Mutating a nanobody against a putative 3-mercaptopyruvate sulfurtransferase

The target is a putative 3-mercaptopyruvate sulfurtransferase from Actinomycetes, possibly a single domain of it.

Target sequence: MLDAAAAAEVARRGILLDARATERFEGRTEPIDAVAGHIPGARNAPLDEFTGADGRLLDKERLHAYFASKGVFDSAEVGAYCGSGITAARMALALRQIGVTPAVYVGSWSEWITDPDRPVATGAE

Starting nanobody, numbered sequentially along the chain: QVQLQESGGGLVQAGSSLRLACAATGSILSIGNTGWYRQAPGKQRGMVAIINIGGGTNYADSVKGRFTISRDNAKNTVYLQMNSLKPEDTATYYCHARIRGPEPPPDVYESYWGQGTQVTVSS

Predicted structure:
Amino acid sequence: MLDAAAAAEVARRGILLDARATERFEGRTEPIDAVAGHIPGARNAPLDEFTGADGRLLDKERLHAYFASKGVFDSAEVGAYCGSGITAARMALALRQIGVTPAVYVGSWSEWITDPDRPVATGAE
Amino acid sequence: QVQLQESGGGLVQAGSSLRLACAATGSILSIGNTGWYRQAPGKQRGMVAIINIGGGTNYADSVKGRFTISRDNAKNTVYLQMNSLKPEDTATYYCHARIRGPEPPPDVYESYWGQGTQVTVSS
């Protein structure tokens, strides 16, 4: 598990994935948390992009291609977070299907924003 | 050089209203999440109200229904309307904003604080 400082380090040195909806990641809307945006350096991998219409994970081949496109195989250090931790656990299960064990920032976005001195990014990157 | 300047504090009686303003000046490309925090003597600084980029607001439970945060984007100014003030609202009120300046890295908003304005509510 990651704390906020360790999540920031994964974002700099490795691949940190944000499982929240793209509009929340980009800072265009934020219906749940007080602060809009994402952890600087994170990449967006929303739940509905690695699950099918029935809510099940995509098959192994499609998961591999999807997470390869997110850079997951470019680093030994992979992390995951979401709004409050639940969706990140589903992403961790998806990554395990393709041989990747991510570190999870359980506090996620809701904890990141509790410290007003932590930086925030917006937009696709 | 980004600066946040608070105004509108003072000494008032319980039940009164005050309006705080916070103006952002300097080398600013954009202003993100902004808000108000307060600190009473011997207490930790706590969140009062936040307004995010999309206009969504969040309030501490102790001020809900009495305080309203708003923003004037043309003036780079955020306001806190404080109604029905109570002695427990006595504190130094600090403006906070996440601001993106002209320096790298791009798309990252850094934290800035004002110097604070005193609000004192007598019984």

All structures and binding outcomes here come from computational prediction, and none has been measured.

Candidate 1. The binder's Asp107 goes to Ser and Ser111 to Leu, both in CDR3. Predicted affinity falls sharply, and the starting design stays. There, Asp107 makes a backbone-to-backbone hydrogen bond with the target's Thr122, while Ser111 hydrogen-bonds to the target's Asp117 and to the backbone of Pro116. The candidate has no reliable bound arrangement. Leucine may crowd the space beside Asp117, but either mutation could be responsible.

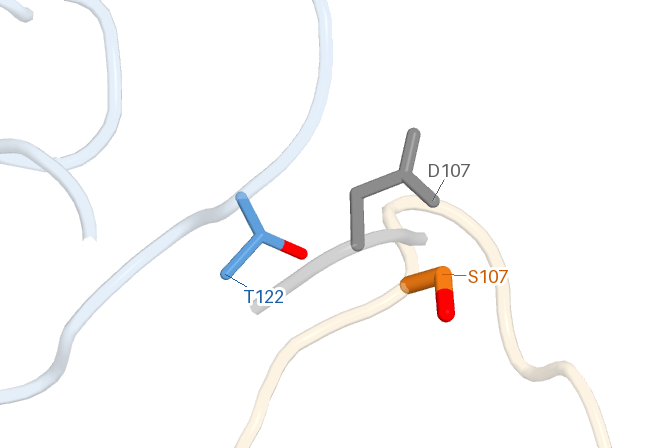
Asp107 to Ser near the target's Thr122, overlaid on the earlier design's pose, with the old side chain gray, the new one orange and target residues blue. Here and below, any dashes link polar atoms that lie close in one sampled model; only those that persist from model to model count as bonds in the text.

Candidate 2. Asn52 to His in CDR2 is paired with Arg98 to Ile in CDR3. The result is a large fall in predicted affinity, and both are dropped. Asn52 only grazes the target's loop from Glu30 to Ala36. Arg98 does much more, hydrogen-bonding to the backbone of the target's Asp115, Pro116 and Arg118 and packing against Pro116 and Val120. Isoleucine has neither the reach nor the donor groups for this, a plausible reason why the complex can no longer be modelled with confidence, though His52 may contribute.

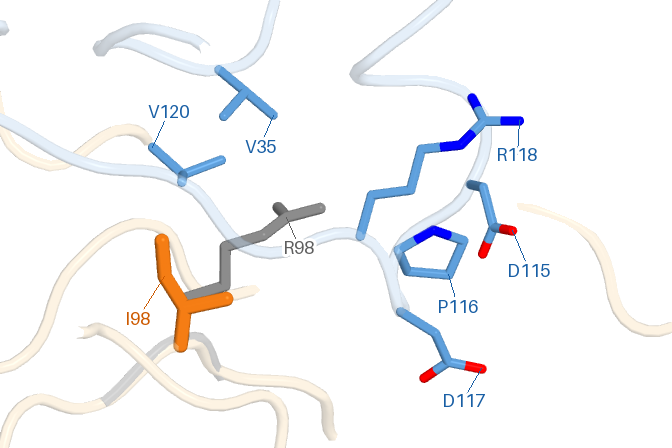
Arg98 to Ile, overlaid on the earlier design's pose, with the target's Val35, Asp115 to Arg118 and Val120.

Candidate 3. Arg98 to Thr comes with Tyr109 to Val. Predicted affinity again falls far below that of the starting design, which is kept. The binder's Tyr109 pairs its backbone with the target's Val120 and rests on Thr122, whereas the candidate finds no dependable placement. Threonine can donate a hydrogen bond but is probably too short to stand in for arginine. Its effect cannot be separated from that of Val109.

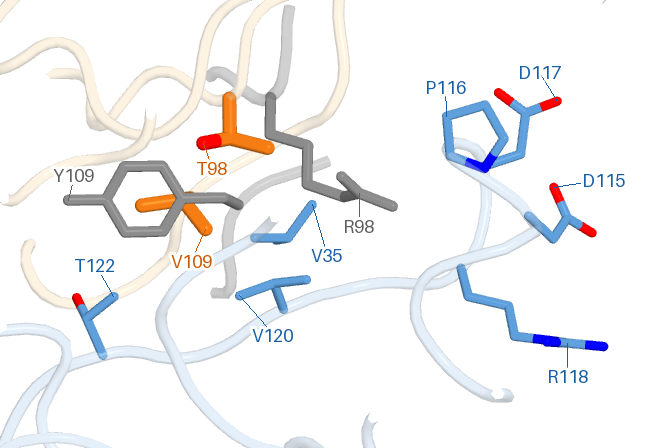
Arg98 to Thr and Tyr109 to Val, with target residues including Asp115, Pro116, Arg118, Val120 and Thr122.

Candidate 4. Tyr109 to Asp is tested alone. Predicted affinity holds about level, so the mutation is not adopted. Asp109 keeps the backbone bond with the target's Val120 and gives up the packing on Thr122. Elsewhere, the binder's Asn52 gains bonds to the backbone of the target's Ala34 and Ala36, while its Asn33 loses hold of Val35 and Ala36 and its Arg98 loses the bond to Asp115. The main chain seems to matter more than the ring at position 109.

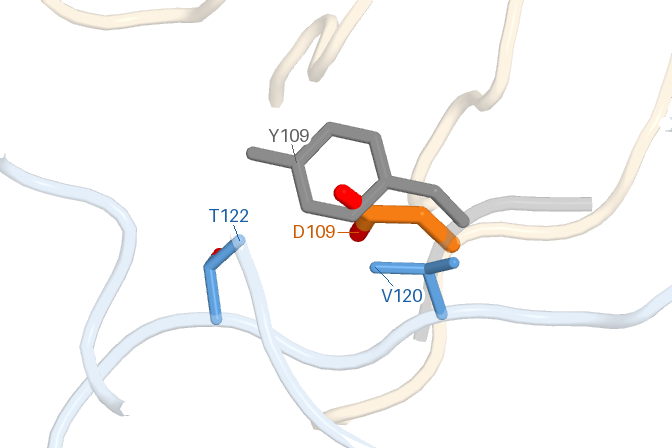
Tyr109 to Asp, with the target's Val120 and Thr122.

Candidate 5. The mutation is Asn52 to Gln. Predicted affinity rises, making this the best design so far. Where asparagine only skims the target, glutamine hydrogen-bonds to the backbone of Glu30, Asp33 and Ala34 and packs against Glu30 and Ala36. The binder's Ile53 also settles against the target's Thr122. One extra methylene appears to bring the same amide group within reach of the loop's exposed main chain.

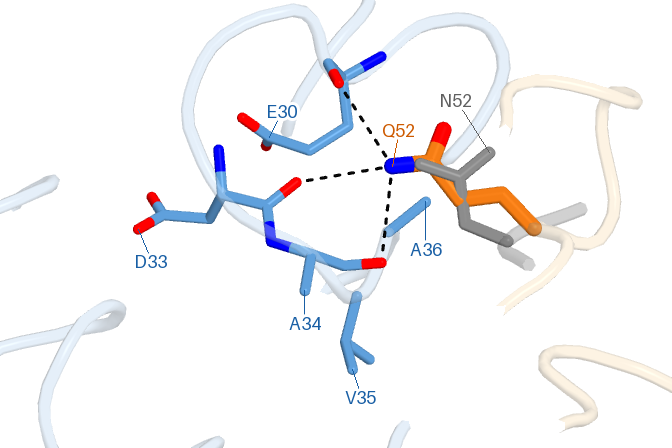
Asn52 to Gln, with the target's Glu30 and Asp33 to Ala36.

Candidate 6. With Gln52 in place, Asp107 changes to Tyr. This brings a rise in predicted affinity, and Tyr107 joins the best design so far. The backbone bond with the target's Thr122 persists, and the binder's Ile53 loses its packing on that residue, so the contacts do not explain the gain. Removing a negative charge near the target's Glu125 might help, as might the ring itself.

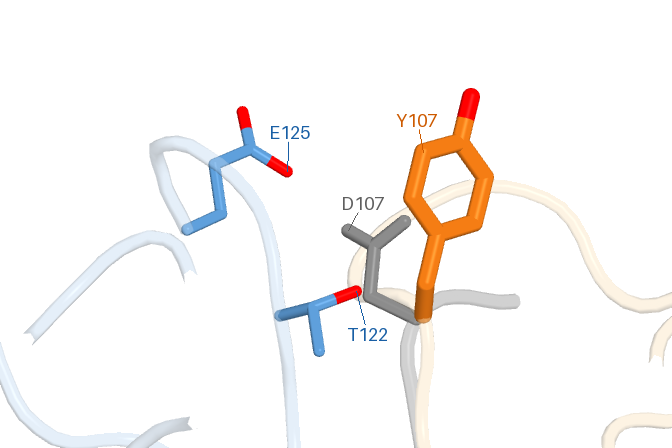
Asp107 to Tyr, with the target's Thr122 and Glu125.

Candidate 7. Tyr109 to Asp is tried again, now alongside Gln52 and Tyr107. Predicted affinity is essentially unchanged, and tyrosine stays. As before, the backbone bond with the target's Val120 survives and the packing on Thr122 goes. The binder's Tyr107 loses its bond to Thr122, but Arg100 forms one, and the binder's Asn33 and Val108 gain packing on the target's Ala36 and Pro119, respectively. These exchanges seem to cancel out.

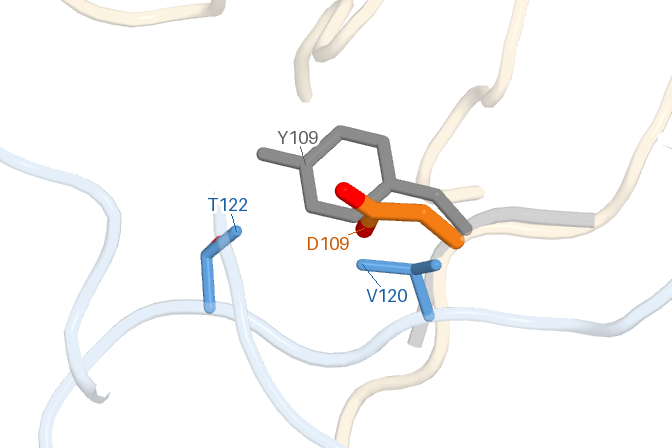
Tyr109 to Asp, drawn beside the target's Val120 and Thr122.

Candidate 8. Asn33 to Trp in CDR1 is combined with Gln52 to Leu. Predicted affinity falls steeply, and neither is kept. In the best design so far, the binder's Asn33 lies against the target's Val35 and bonds to the backbone of Ala36, while Gln52 holds the same loop. The candidate yields no trustworthy complex. Leucine cannot make glutamine's hydrogen bonds and tryptophan may be too bulky, but their shares of the loss are unknown.

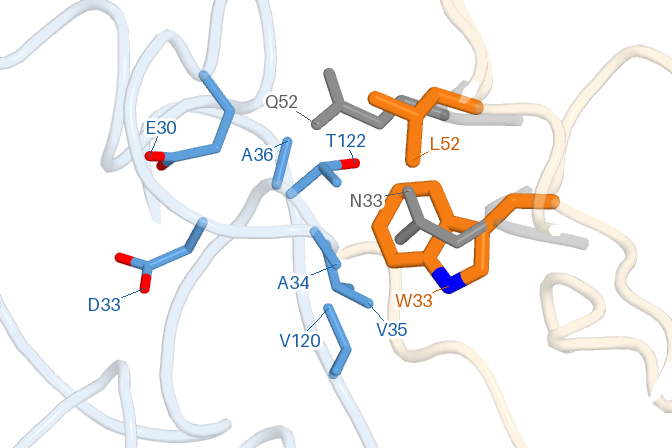
Asn33 to Trp and Gln52 to Leu, with target residues including Glu30 and Asp33 to Ala36.

Candidate 9. Arg98 to Asp is the only change. A large fall in predicted affinity follows, so arginine stays. Arg98 has been bonding to the backbone of the target's Pro116 and Arg118 and packing on Pro116 and Val120; with aspartate, the binder's position is uncertain. A short carboxylate cannot donate to backbone carbonyls and may be repelled by the target's Asp115 and Asp117. This isolates position 98, and suggests that losing arginine also hurts candidates 2 and 3.

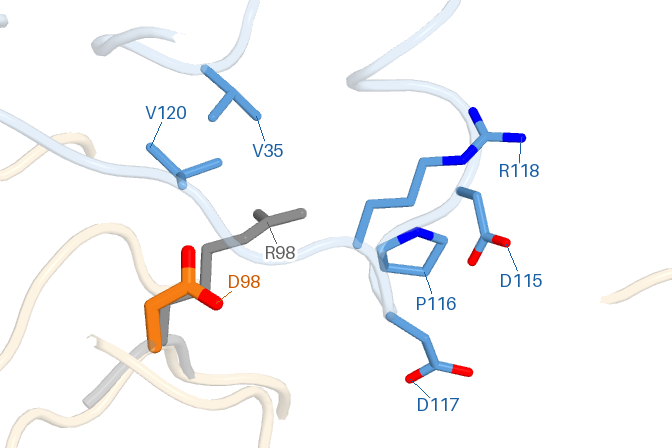
Arg98 to Asp, overlaid on the earlier design's pose, with the target's Val35, Asp115 to Arg118 and Val120.

Candidate 10. The binder's Asn33 goes to Met. Predicted affinity falls a long way, and the mutation is set aside. Methionine still packs on the target's Val35 and also reaches Val120, but the bond to Ala36 disappears. The binder's Ile50 loses its packing on the target's Ala34, and Gln52 lets go of Glu30. The longer side chain seems to gain a hydrophobic contact at the cost of unseating CDR2.

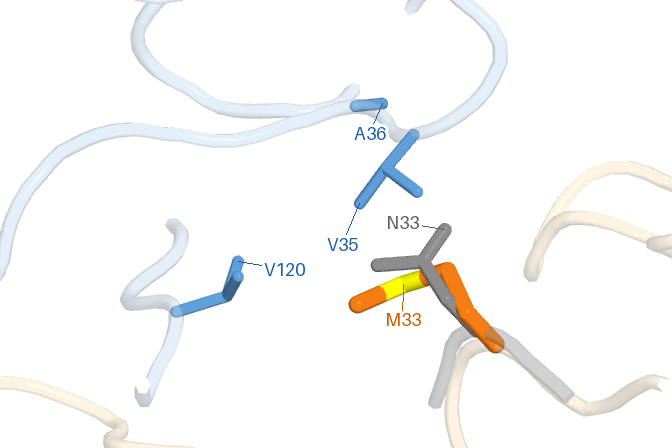
Asn33 to Met, with the target's Val35, Ala36 and Val120.

Candidate 11. Gly32 to Asn in CDR1 arrives with Ser111 to Gly. Predicted affinity rises, and both enter the best design so far. Gly32 has no stable contact, whereas Asn32 bonds to the backbone of the target's Ala36 as the binder's Asn33 gives up that role. Gly111 only brushes the target's Pro116, forfeiting serine's bonds to Pro116 and Asp117. The binder's Ile50 and Gln52 also lose packing on the target's Ala34 and Ala36, respectively. The contacts do not clearly account for the gain, and neither mutation can be credited alone, but the serine's bonds appear dispensable here.

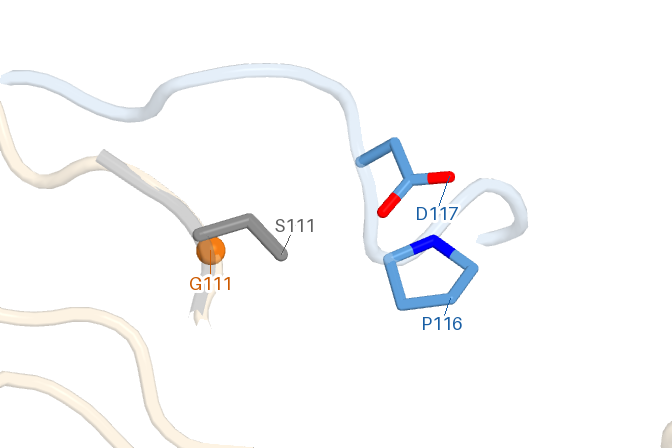
Ser111 to Gly, with the target's Pro116 and Asp117.

Candidate 12. Ile53 to Ser is paired with Val108 to Ile. Predicted affinity rises again, and the pair is carried forward. Ile53 makes only glancing contact with the target's Gly27, and Ser53 has no lasting contact. Ile108 packs on the target's Pro40 as valine does, and the binder's Ile50 regains its packing on Ala34. Isoleucine may cover the proline more fully, or a smaller residue at 53 may let CDR2 settle; the two possibilities are not separated.

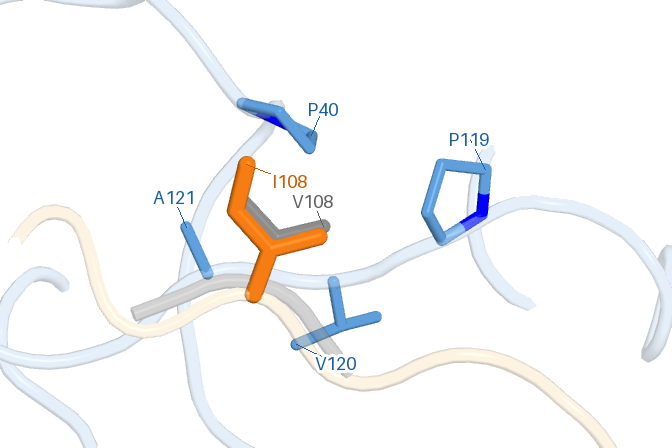
Val108 to Ile, with the target's Pro40, Pro119, Val120 and Ala121.

Candidate 13. The binder's Asn33 changes to Phe. Predicted affinity falls heavily, leaving candidate 12 as the best design so far. Asparagine packs on the target's Val35, but phenylalanine keeps no consistent contact. The binder's Asn32, Ile50 and Gln52 lose their respective contacts with the target's Ala36, Ala34 and Glu30. New ones, from the binder's Ser53 to Ala34, Arg98 to Pro116 and Tyr109 to Val120, do not compensate. As with methionine, a larger side chain appears to disturb the fit around the loop.

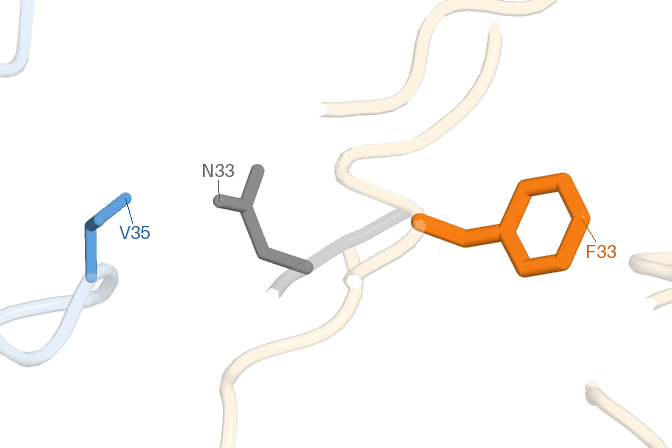
Asn33 to Phe, with the target's Val35.

Candidate 14. Tyr107 to Asn and Tyr109 to Phe are made together. Predicted affinity falls, and both tyrosines stay. Asn107 keeps the backbone bond with the target's Thr122 and adds a bond to the backbone of Glu125, while Phe109 reproduces tyrosine's contacts with Val120 and Thr122. The binder's Arg98 gains a bond to Pro116, but its Pro106 and Gln52 lose packing on the target's Glu125 and Glu30, respectively. Since position 109 tolerates even aspartate, position 107 is the likelier cause, though it is not isolated.

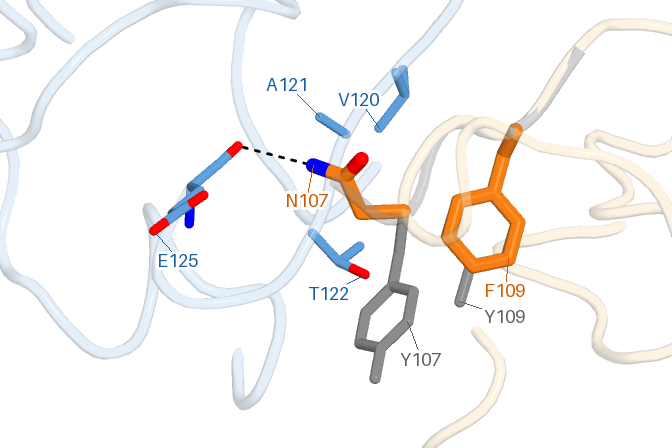
Tyr107 to Asn and Tyr109 to Phe, with the target's Val120, Ala121, Thr122 and Glu125.

Candidate 15. Tyr107 to Asp and Ile108 to Val restore two starting residues. The fall in predicted affinity is large, and the pair is discarded. Asp107 keeps the backbone bond with the target's Thr122, and Val108 still lies on Pro40. The binder's Arg98 gains a bond to Pro116, while its Pro106 again loses the target's Glu125. Such modest shifts hardly explain the size of the loss. The direction agrees with the preference for tyrosine over aspartate in candidate 6, though Val108 may share the cost.

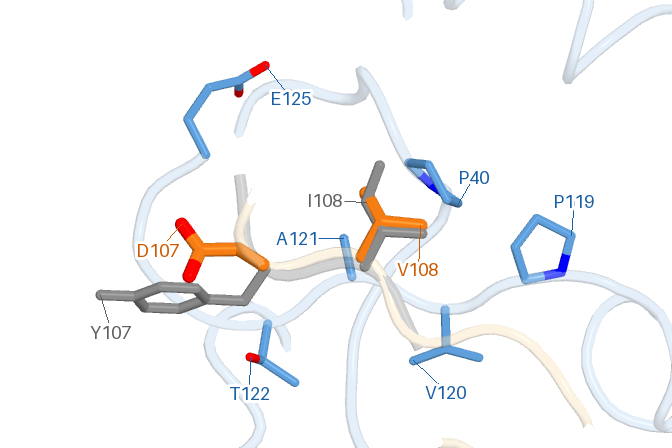
Ile108 to Val and Tyr107 to Asp, with the target's Pro40, Pro119 to Thr122 and Glu125.

Candidate 16. His96 to Tyr accompanies Tyr107 to Phe, both in CDR3. Predicted affinity falls drastically, and neither is retained. His96 packs on the target's Pro116 and bonds to its backbone, and Tyr107 pairs with Thr122, but the candidate cannot be placed reliably. Tyrosine's larger ring may not fit against Pro116. Removing the hydroxyl at 107 looks milder, although it is not tested alone.

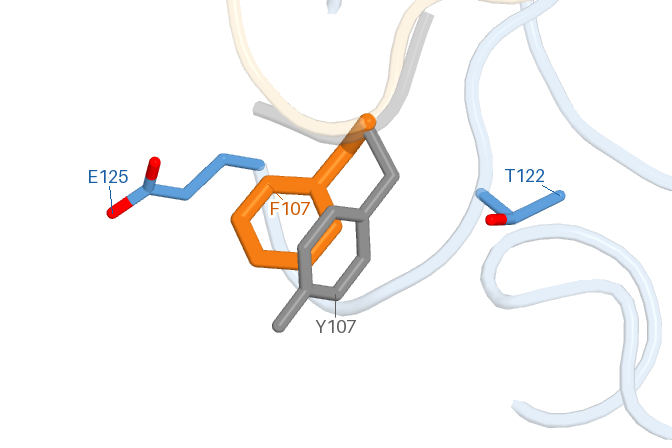
Tyr107 to Phe, with the target's Thr122 and Glu125.

The best design overall is candidate 12, carrying Gly32 to Asn, Asn52 to Gln, Ile53 to Ser, Asp107 to Tyr, Val108 to Ile and Ser111 to Gly. Its predicted affinity is far above the starting design's, and its interface is modelled with confidence.

Final sequence: QVQLQESGGGLVQAGSSLRLACAATGSILSINNTGWYRQAPGKQRGMVAIIQSGGGTNYADSVKGRFTISRDNAKNTVYLQMNSLKPEDTATYYCHARIRGPEPPPYIYEGYWGQGTQVTVSS

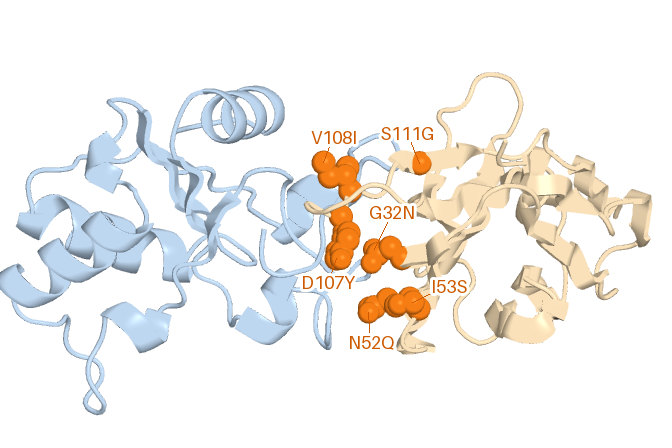
The whole final complex, with the target pale blue, the binder pale orange and side chains that differ from the start as orange spheres.

The predictions favor a binder that hydrogen-bonds to the exposed backbone of two target loops. Along the target's Glu30 to Ala36, they favor the reach of a glutamine amide at binder position 52 and a compact asparagine at 33 against Val35. The binder's Asn32 bonds to Ala36, and its Ile50 and Asn58 pack on Ala34.

Around the target's Asp115 to Val120, the predictions favor the long, positively charged donor Arg98. The binder's His96, Tyr37 and Trp113 gather on the target's Pro116, with Trp113 also bonding to Asp117, though the two framework residues are never varied. Binder positions 107 and 109 pair through their backbones with the target's Thr122 and Val120. Tyrosine is preferred at 107, while 109 accepts tyrosine or aspartate about equally. An aliphatic side chain at 108 covers the target's Pro40. Ile108, Asn32, Ser53 and Gly111 are each supported only as part of a pair.

The predictions argue against shortening Arg98 or reversing its charge, putting large hydrophobic residues at 33, and returning aspartate to 107. Leu52, His52, Tyr96 and Leu111 also warrant caution, though each appears only alongside another mutation.